User: The target is the UPF0738 protein SAMN05216565_102533 from Bacillaceae: MQKKIEITEIKLNGDRFEFYTSESRFELHNIKATGQMLVDSDGLSFIYIIENEQEYLYLSLPVTVWPSLQELLNTSYMPLFITQNDEVELEGMKDELSYLISNIEGNANYGEDMVKKVEELFLNKTI

The starting design is a 74-residue minibinder: GVRVPLFYHKGSLHIEILDDNGNSVKLRMPGATDDEAVELLRLLKKAARKLDFSEVVKIAEERGKKFPGAYFIN

Structure prediction before any mutation:
């Protein structure tokens, strides 16, 4: 079972996109960004992979934060994961997210619901 | 370049391997854990920095044999 940490809020603060979670059960120490993302088509979310010394941790980016992600793609502002102990730059997020969106567009392999949401919210393909 | 996106769909993880020439394969890994699939993904991304599409696919085939029920889709 993967450790999934839901991002509940993204705040723009100057030239920083600050990613917050309401998860408080873990002390997040020695967190490193991997620069790797994946798509969770079943959960309608993007996942950014971070790690500590022992394991991978999975930052879940549900549809509710996608408007902020769309804004991030249109800037050069820095994405940062904010915890009680640390600020971790989510390196490679803009490039990886853009790449995943391009792979999903028009691609039924990702599932109809995922494709529709991505096209609607990132690519302005609403009615 | 060779790219290796990872996605979760219909209860399992898939790694896609694709290049700029339109070549593409997908490895479905129903028996792999999320961490195991990520480890394979990172290995394939390292390989993709130095090796061509067919070489990266070969590594994925050899490593994929370790996951029960893993198979390739075009």
């Amino acid at each position: 079972m993967q450790k999934k940490i839901e991002i509940t809020e993204i705040k723009l603060n100057g030239d920083r996109f600050e990613f917050y979670t309401s998860e408080s059960r873990f002390e997040l120490h020695n967190i490193k960004a991997t620069g790797q993302m994946l798509v969770d088509s079943d959960g309608l979310s993007f996942i950014y992979i971070i790690e500590n010394e022992q394991e991978y941790l999975y930052l879940s980016l549900p549809v509710t934060v996608w408007p902020s992600l769309q804004e991030l793609l249109n800037t050069s502002y820095m994405p940062l994961f904010i915890t009680q102990n640390d600020e971790v730059e989510l390196e490679g997020m803009k490039d990886e997210l853009s790449y995943l969106i391009s792979n999903i567009e028009g691609n039924a392999n990702y599932g109809e619901d995922m494709v529709k949401k991505v096209e609607e919210l990132f690519l302005n393909k609403t009615i | 370049g060779v790219r290796v996106p990872l996605f979760y769909h219909k209860g399992s993880l898939h790694i896609e391997i694709l290049d700029d020439n339109g070549n593409s394969v997908k490895l479905r890994m129903p028996g792999a854990t999320d961490d195991e699939a990520v480890e394979l993904l990172r290995l394939l991304k390292k390989a993709a920095r130095k090796l061509d599409f067919s070489e990266v696919v070969k590594i994925a085939e050899e490593r994929g044999k370790k996951f029960p029920g893993a198979y390739f889709i075009n």

Where do they meet?

Advisor: The binder's first strand pairs with the target's backbone at Val39 and Ser41, and the loops on either side reach target Tyr99 and Asp42. Its first helix covers target Gln36, Ile49, Tyr56 and Tyr58. All structures and binding changes here are computed, not measured. Each variant is compared with the template, the best design so far.

User: Does lysine in place of binder His9 improve complementarity at the interface?

Advisor: No, predicted binding is unchanged. On the first strand, histidine rests against target Ser41 and hydrogen-bonds to the backbone of Asn109. Lysine does both and also lies against target Asn109 and Tyr110, without evident benefit. The template keeps histidine.

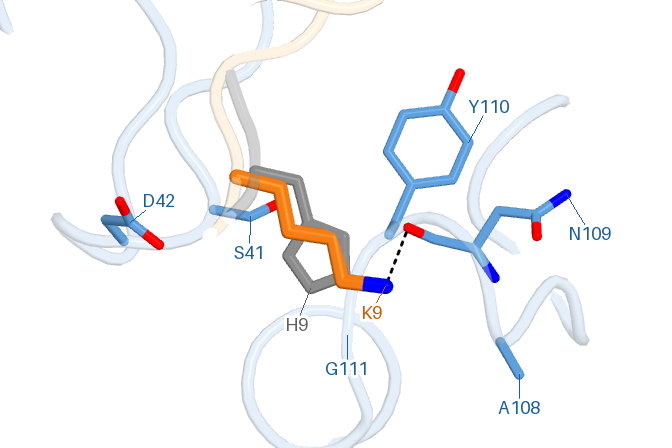
Lysine (orange) in place of binder His9 (gray), with target residues including Ser41, Asn109 and Tyr110 in blue. In every panel, a dashed line is a polar contact in that particular model; some don't hold up in repeat predictions, and the text doesn't count them.

User: Would serine in place of binder Lys10 be worth keeping?

Advisor: Not especially; modelled binding barely changes, so lysine stays. This loop residue bonds to target Asp42 through its backbone, which serine does equally well. New contacts elsewhere, with target Asn109 and Gln2, bring no advantage.

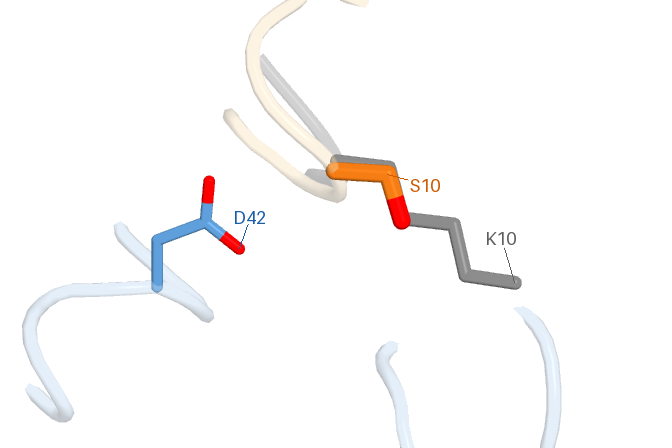
Serine in place of binder Lys10, beside target Asp42.

User: How does tyrosine in place of binder Leu6 affect recognition of the target?

Advisor: Predicted recognition suffers, and leucine stays. Both side chains sit against target Leu38, but tyrosine loses the strand's backbone hydrogen bond from this position to target Val39. Binder Pro5 also leaves target Tyr99, though binder Arg3 gains a bond to target Asn103. The bulky ring may disturb the strand pairing.

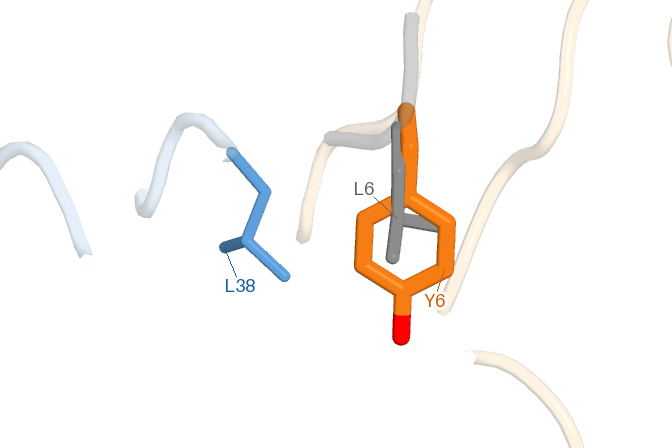
Tyrosine in place of binder Leu6, beside target Leu38.

User: Before I order methionine in place of binder Arg3 with tryptophan in place of Asp35, does the pair hurt binding?

Advisor: Yes, predicted binding suffers greatly, and neither is kept. In the template, Arg3 leans from a loop onto target Tyr99, while Asp35, in the helix, touches target Tyr56 and hydrogen-bonds to Tyr58. The variant cannot be placed reliably on the target, so contacts cannot show which replacement is responsible.

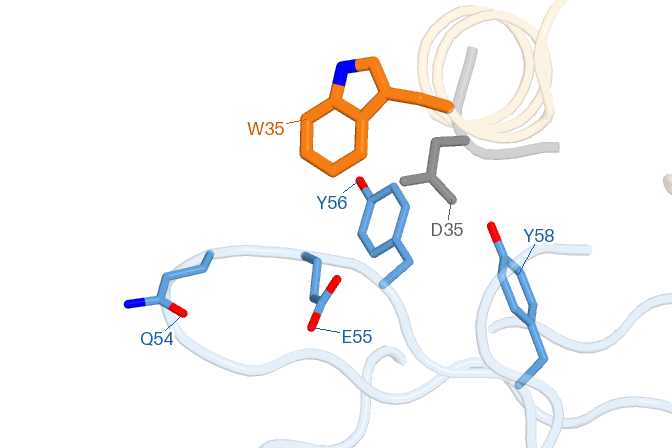
Tryptophan in place of binder Asp35, near target Gln54, Glu55, Tyr56 and Tyr58.

User: Does phenylalanine in place of binder Val38 reduce affinity?

Advisor: Yes, predicted affinity decreases, so valine stays. It nestles from the helix against target Ile49, Tyr56 and Tyr58. A ring may be hard to accommodate among this template's neighbouring side chains, but the variant's position on the target is too uncertain to confirm that.

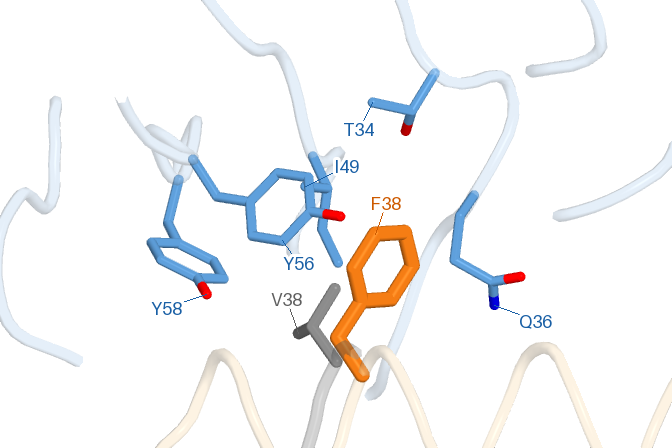
Phenylalanine in place of binder Val38, near target Ile49, Tyr56 and Tyr58.

User: Tell me whether leucine in place of binder Asp35 leaves binding better or worse than the template's.

Advisor: Worse, by prediction, so aspartate stays. Leucine still touches target Tyr56, but the hydrogen bonds to Tyr58 disappear. Along the binder helix, Val38, Glu39 and Arg42 also lose contacts, despite gains elsewhere around target Tyr99 and Asn103. Aspartate's carboxylate probably helps seat the helix through a bond that leucine cannot make.

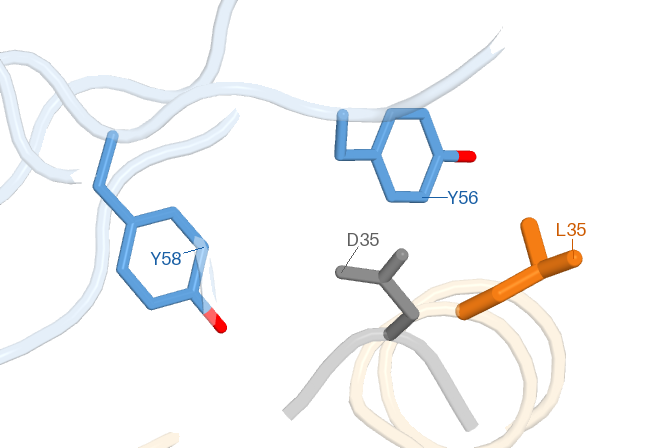
Leucine in place of binder Asp35, beside target Tyr56 and Tyr58.

User: Does valine in place of binder Lys26 improve complementarity?

Advisor: Yes, predicted binding improves greatly, and this variant becomes the template. Lysine, on the third strand, lies against target Asn109. Valine only grazes that residue, and binder Phe7 now reaches it. A short, branched side chain suits a strand and may let this part of the target settle closer.

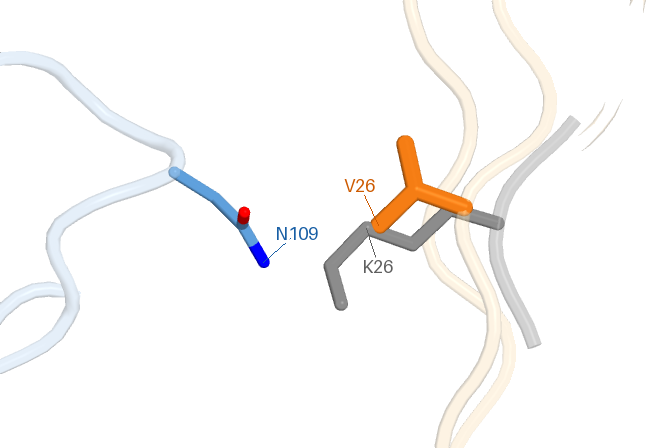
Valine in place of binder Lys26, near target Asn109.

User: If valine in place of binder Asp34 were adopted, would it be worth keeping?

Advisor: Yes, modelled binding improves greatly, and it joins the template. In the helix, aspartate touches target Tyr58 and bonds to it through the backbone. Valine sits against both target Met1 and Tyr58, although binder positions 34 and 35 lose their backbone bonds to that tyrosine. A methionine and an aromatic ring plausibly prefer a nonpolar neighbour here to a charge.

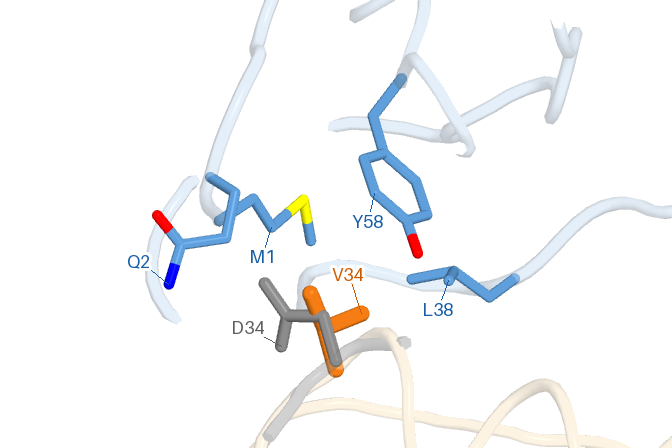
Valine in place of binder Asp34, near target Met1, Gln2, Leu38 and Tyr58.

User: Help me understand how tryptophan in place of binder Tyr8, with glutamine in place of Arg42, affects recognition.

Advisor: Predicted recognition suffers badly, and neither is kept. On the strand, tryptophan preserves tyrosine's backbone pairing and its contacts with target Asp40 and Asp42, adding a hydrogen bond to the latter. In the helix, glutamine trades arginine's salt bridge to target Glu51 and bond to Tyr56 for a bond to Gln36. Binder Val38 also leaves target Tyr58. Neither replacement can be blamed separately.

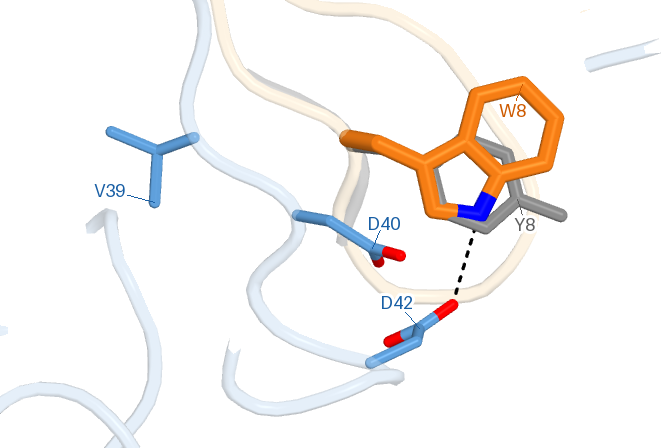
Tryptophan in place of binder Tyr8, beside target Val39, Asp40 and Asp42.

User: Before I put serine in place of binder Gly31 on the order sheet, does it hurt binding?

Advisor: No, it is predicted to be essentially neutral. Neither residue makes a lasting target contact from this loop. An extra backbone bond between binder Tyr8 and target Asp42 brings no clear gain, so glycine stays.

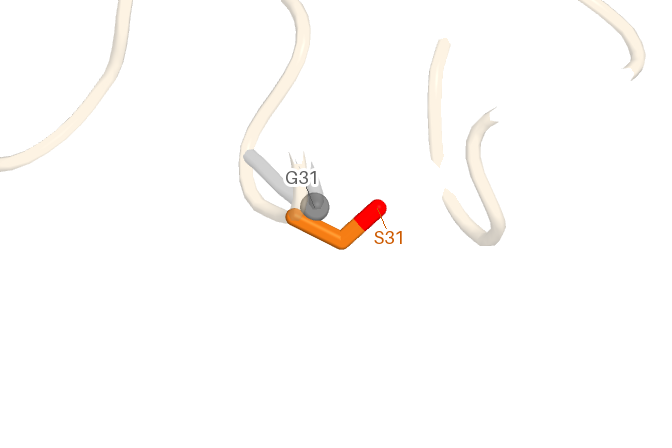
Serine in place of binder Gly31, with no target residue close enough to draw.

User: Do methionine in place of binder Leu41 and leucine in place of Arg42 together reduce affinity?

Advisor: No, predicted affinity increases, and both enter the template. Contact with target Gln36 passes along the helix from position 41 to the new Leu42, while methionine only brushes target Gln36, Met37 and Ile49. Arginine's links to target Glu51 and Tyr56 vanish, so they appear dispensable here. The contacts do not clearly explain the gain, and the credit belongs to the pair.

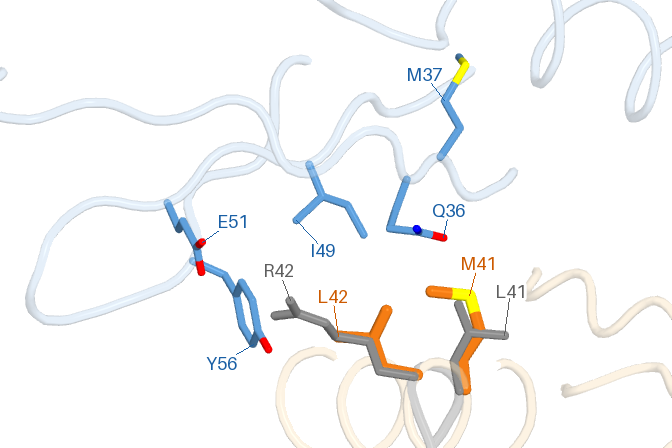
Methionine and leucine in place of binder Leu41 and Arg42, near target Gln36, Met37, Ile49, Glu51 and Tyr56.

User: Does asparagine in place of binder Lys10 leave binding better or worse?

Advisor: Neither; computed binding looks about equal, and lysine stays. As with serine, the loop's backbone bond to target Asp42 survives, suggesting that the side chain matters little.

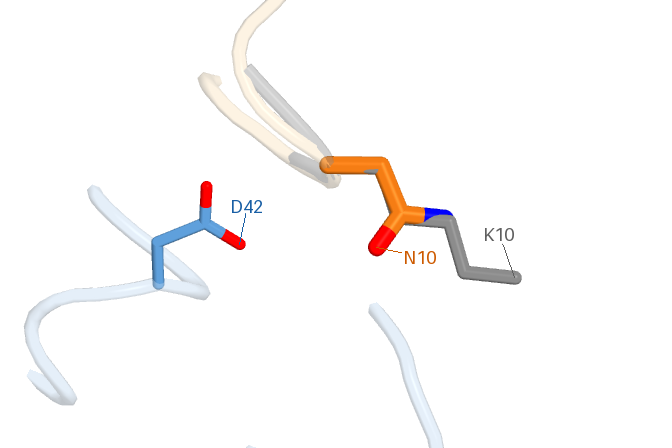
Asparagine in place of binder Lys10, beside target Asp42.

User: Do lysine in place of binder Leu6 and glycine in place of Leu42 improve complementarity?

Advisor: No, predicted binding worsens sharply, and both leucines stay. Lysine keeps the backbone bond to target Val39 but loses contact with Leu38, while glycine hardly reaches target Gln36. Binder Tyr8 also stops resting against target Asp40 and Asp42, and binder His9 leaves target Gly111. Lost nonpolar packing and glycine's tendency to loosen helices could both contribute.

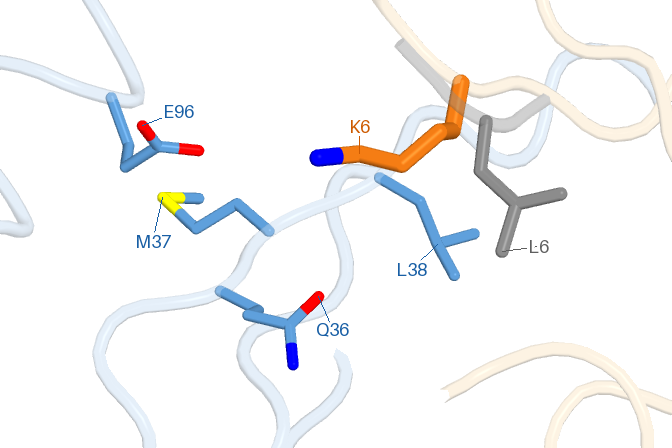
Lysine in place of binder Leu6, near target Gln36, Met37, Leu38 and Glu96.

User: Would lysine in place of binder Arg3, with arginine in place of His9, be worth keeping?

Advisor: Not especially; expected binding barely changes, so the template stands. Lysine lies against target Tyr99 just as Arg3 does. Arg9 retains histidine's contacts, adding packing against target Asn109 and a bond to the backbone of Ala108. Extra contacts from a flexible side chain may not repay the cost of holding it still.

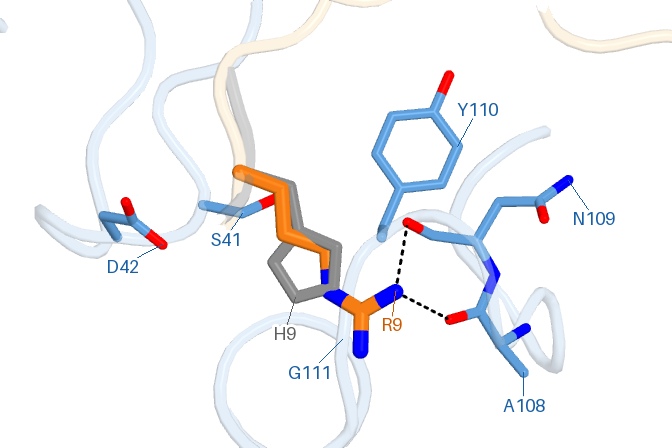
Arginine in place of binder His9, near target Ser41, Ala108, Asn109, Tyr110 and Gly111.

User: What does arginine in place of binder Lys45 do to recognition?

Advisor: Predicted recognition looks essentially the same, and lysine stays. Either positive side chain reaches from the helix to hydrogen-bond with target Gln36 and form a salt bridge with Glu96. A new bond between binder Glu16 and target Tyr110 makes no evident difference.

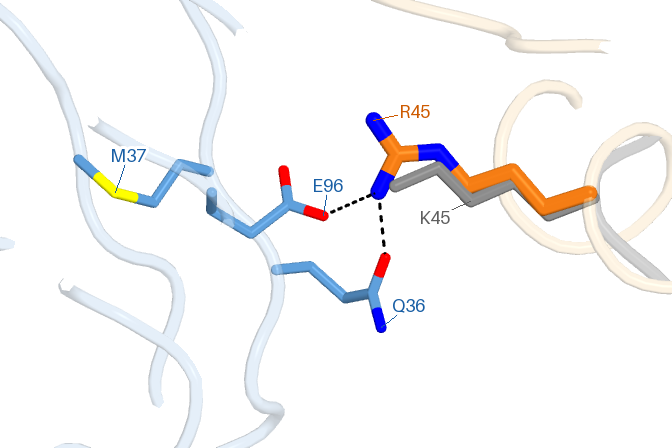
Arginine in place of binder Lys45, near target Gln36, Met37 and Glu96.

User: Before I order valine in place of binder Leu18, does it hurt binding?

Advisor: No, the modelled effect is essentially neutral, and leucine stays. From the second strand, leucine skims target Tyr99 and Asn103, while valine skims only Tyr99. There seems to be little contact to lose.

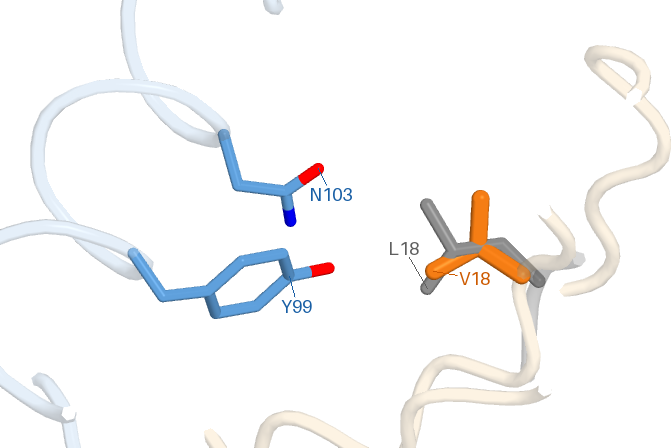
Valine in place of binder Leu18, near target Tyr99 and Asn103.

User: Do glutamate in place of binder Arg3 and threonine in place of Leu18 reduce affinity?

Advisor: No, predicted affinity seems steady, and the template is unchanged. Glutamate still rests against target Tyr99 despite the reversed charge, while threonine grazes that ring and loses the faint touch on target Asn103. Position 3 may contribute more through its carbon chain than its charged tip.

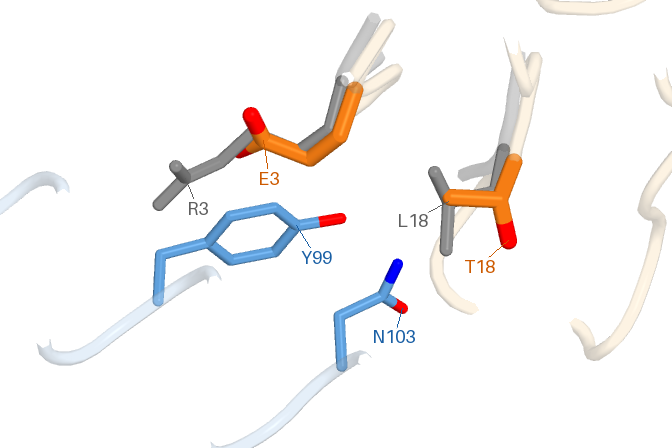
Glutamate and threonine in place of binder Arg3 and Leu18, near target Tyr99 and Asn103.

User: On the current template, does phenylalanine in place of binder Val38 leave binding better or worse?

Advisor: Neither; predicted binding looks about equal, so valine stays. The ring keeps contact with target Ile49 and Tyr56 and exchanges Tyr58 for Gln36. The same replacement fares worse on the starting design. Changes at binder positions 34, 41 and 42 may make room, or the improved interface may simply tolerate more.

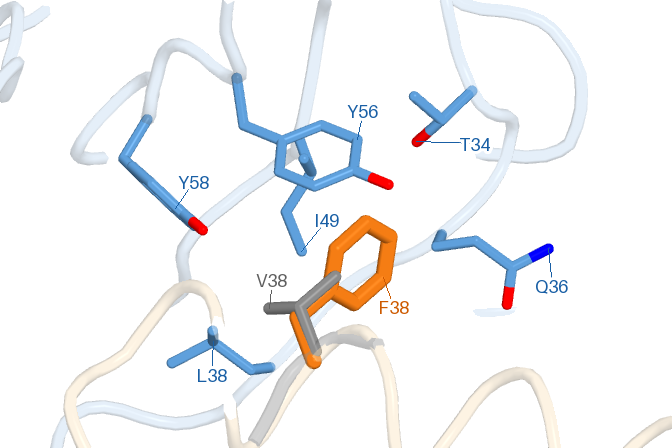
Phenylalanine in place of binder Val38, near target Gln36, Ile49, Tyr56 and Tyr58.

User: Does lysine in place of binder Arg3, on its own, improve complementarity?

Advisor: No, computed binding is unchanged, and arginine stays. Both long side chains lie against target Tyr99, consistent with a tolerant loop position.

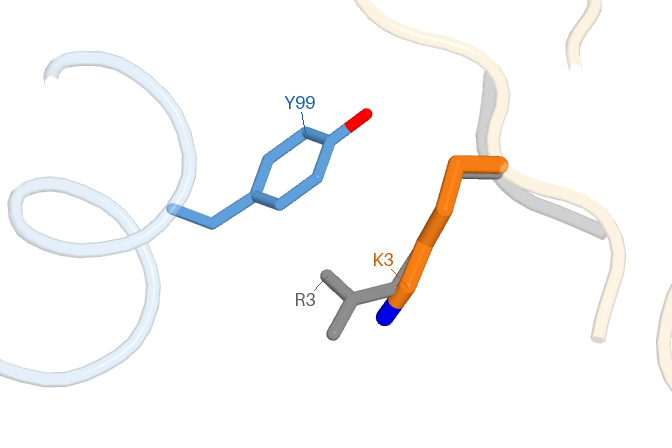
Lysine in place of binder Arg3, beside target Tyr99.

User: Which design ranks best overall?

Advisor: It has valine in place of both Lys26 and Asp34, methionine in place of Leu41, and leucine in place of Arg42. Its predicted binding is far better than the starting design's, and its interface is modelled with confidence.

Its sequence is: GVRVPLFYHKGSLHIEILDDNGNSVVLRMPGATVDEAVELMLLLKKAARKLDFSEVVKIAEERGKKFPGAYFIN

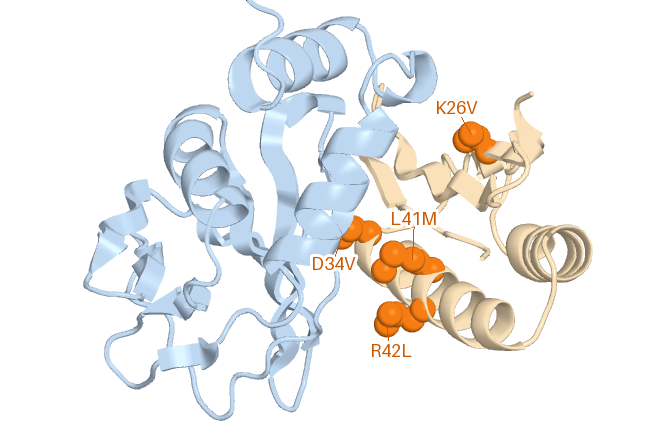
The whole final complex, with the target pale blue, the binder pale orange and the side chains that differ from the start as orange spheres.

User: What does this target want from a binder?

Advisor: The predictions favor a paired strand beside a well-seated helix. On the binder's strand, aliphatic Leu6 meets target Leu38, aromatic Phe7 meets target Val39, Asn109 and Tyr110, and Tyr8 lies over target Asp40 and Asp42. Backbone bonds to target Val39 and Ser41 hold the pairing. Binder position 9 accepts histidine, lysine or arginine as a hydrogen-bond donor, while position 26 favors compact valine over lysine near target Asn109.

On the binder's helix, they favor nonpolar Val34 against target Met1 and Tyr58, with Asp35 hydrogen-bonding to that tyrosine. Binder Val38 covers target Ile49, Tyr56 and Tyr58, and binder Glu39 bonds to target Tyr56. Methionine and leucine are favored as a pair at binder positions 41 and 42, and either lysine or arginine at 45 serves target Glu96. Binder positions 3, 10, 18 and 31 tolerate the replacements tried.

In the binder, the predictions disfavor tyrosine at 6 and leucine at 35, while phenylalanine at 38 is neutral at best. They strongly disfavor Met3 with Trp35, Trp8 with Gln42, and Lys6 with Gly42, each judged only as a pair.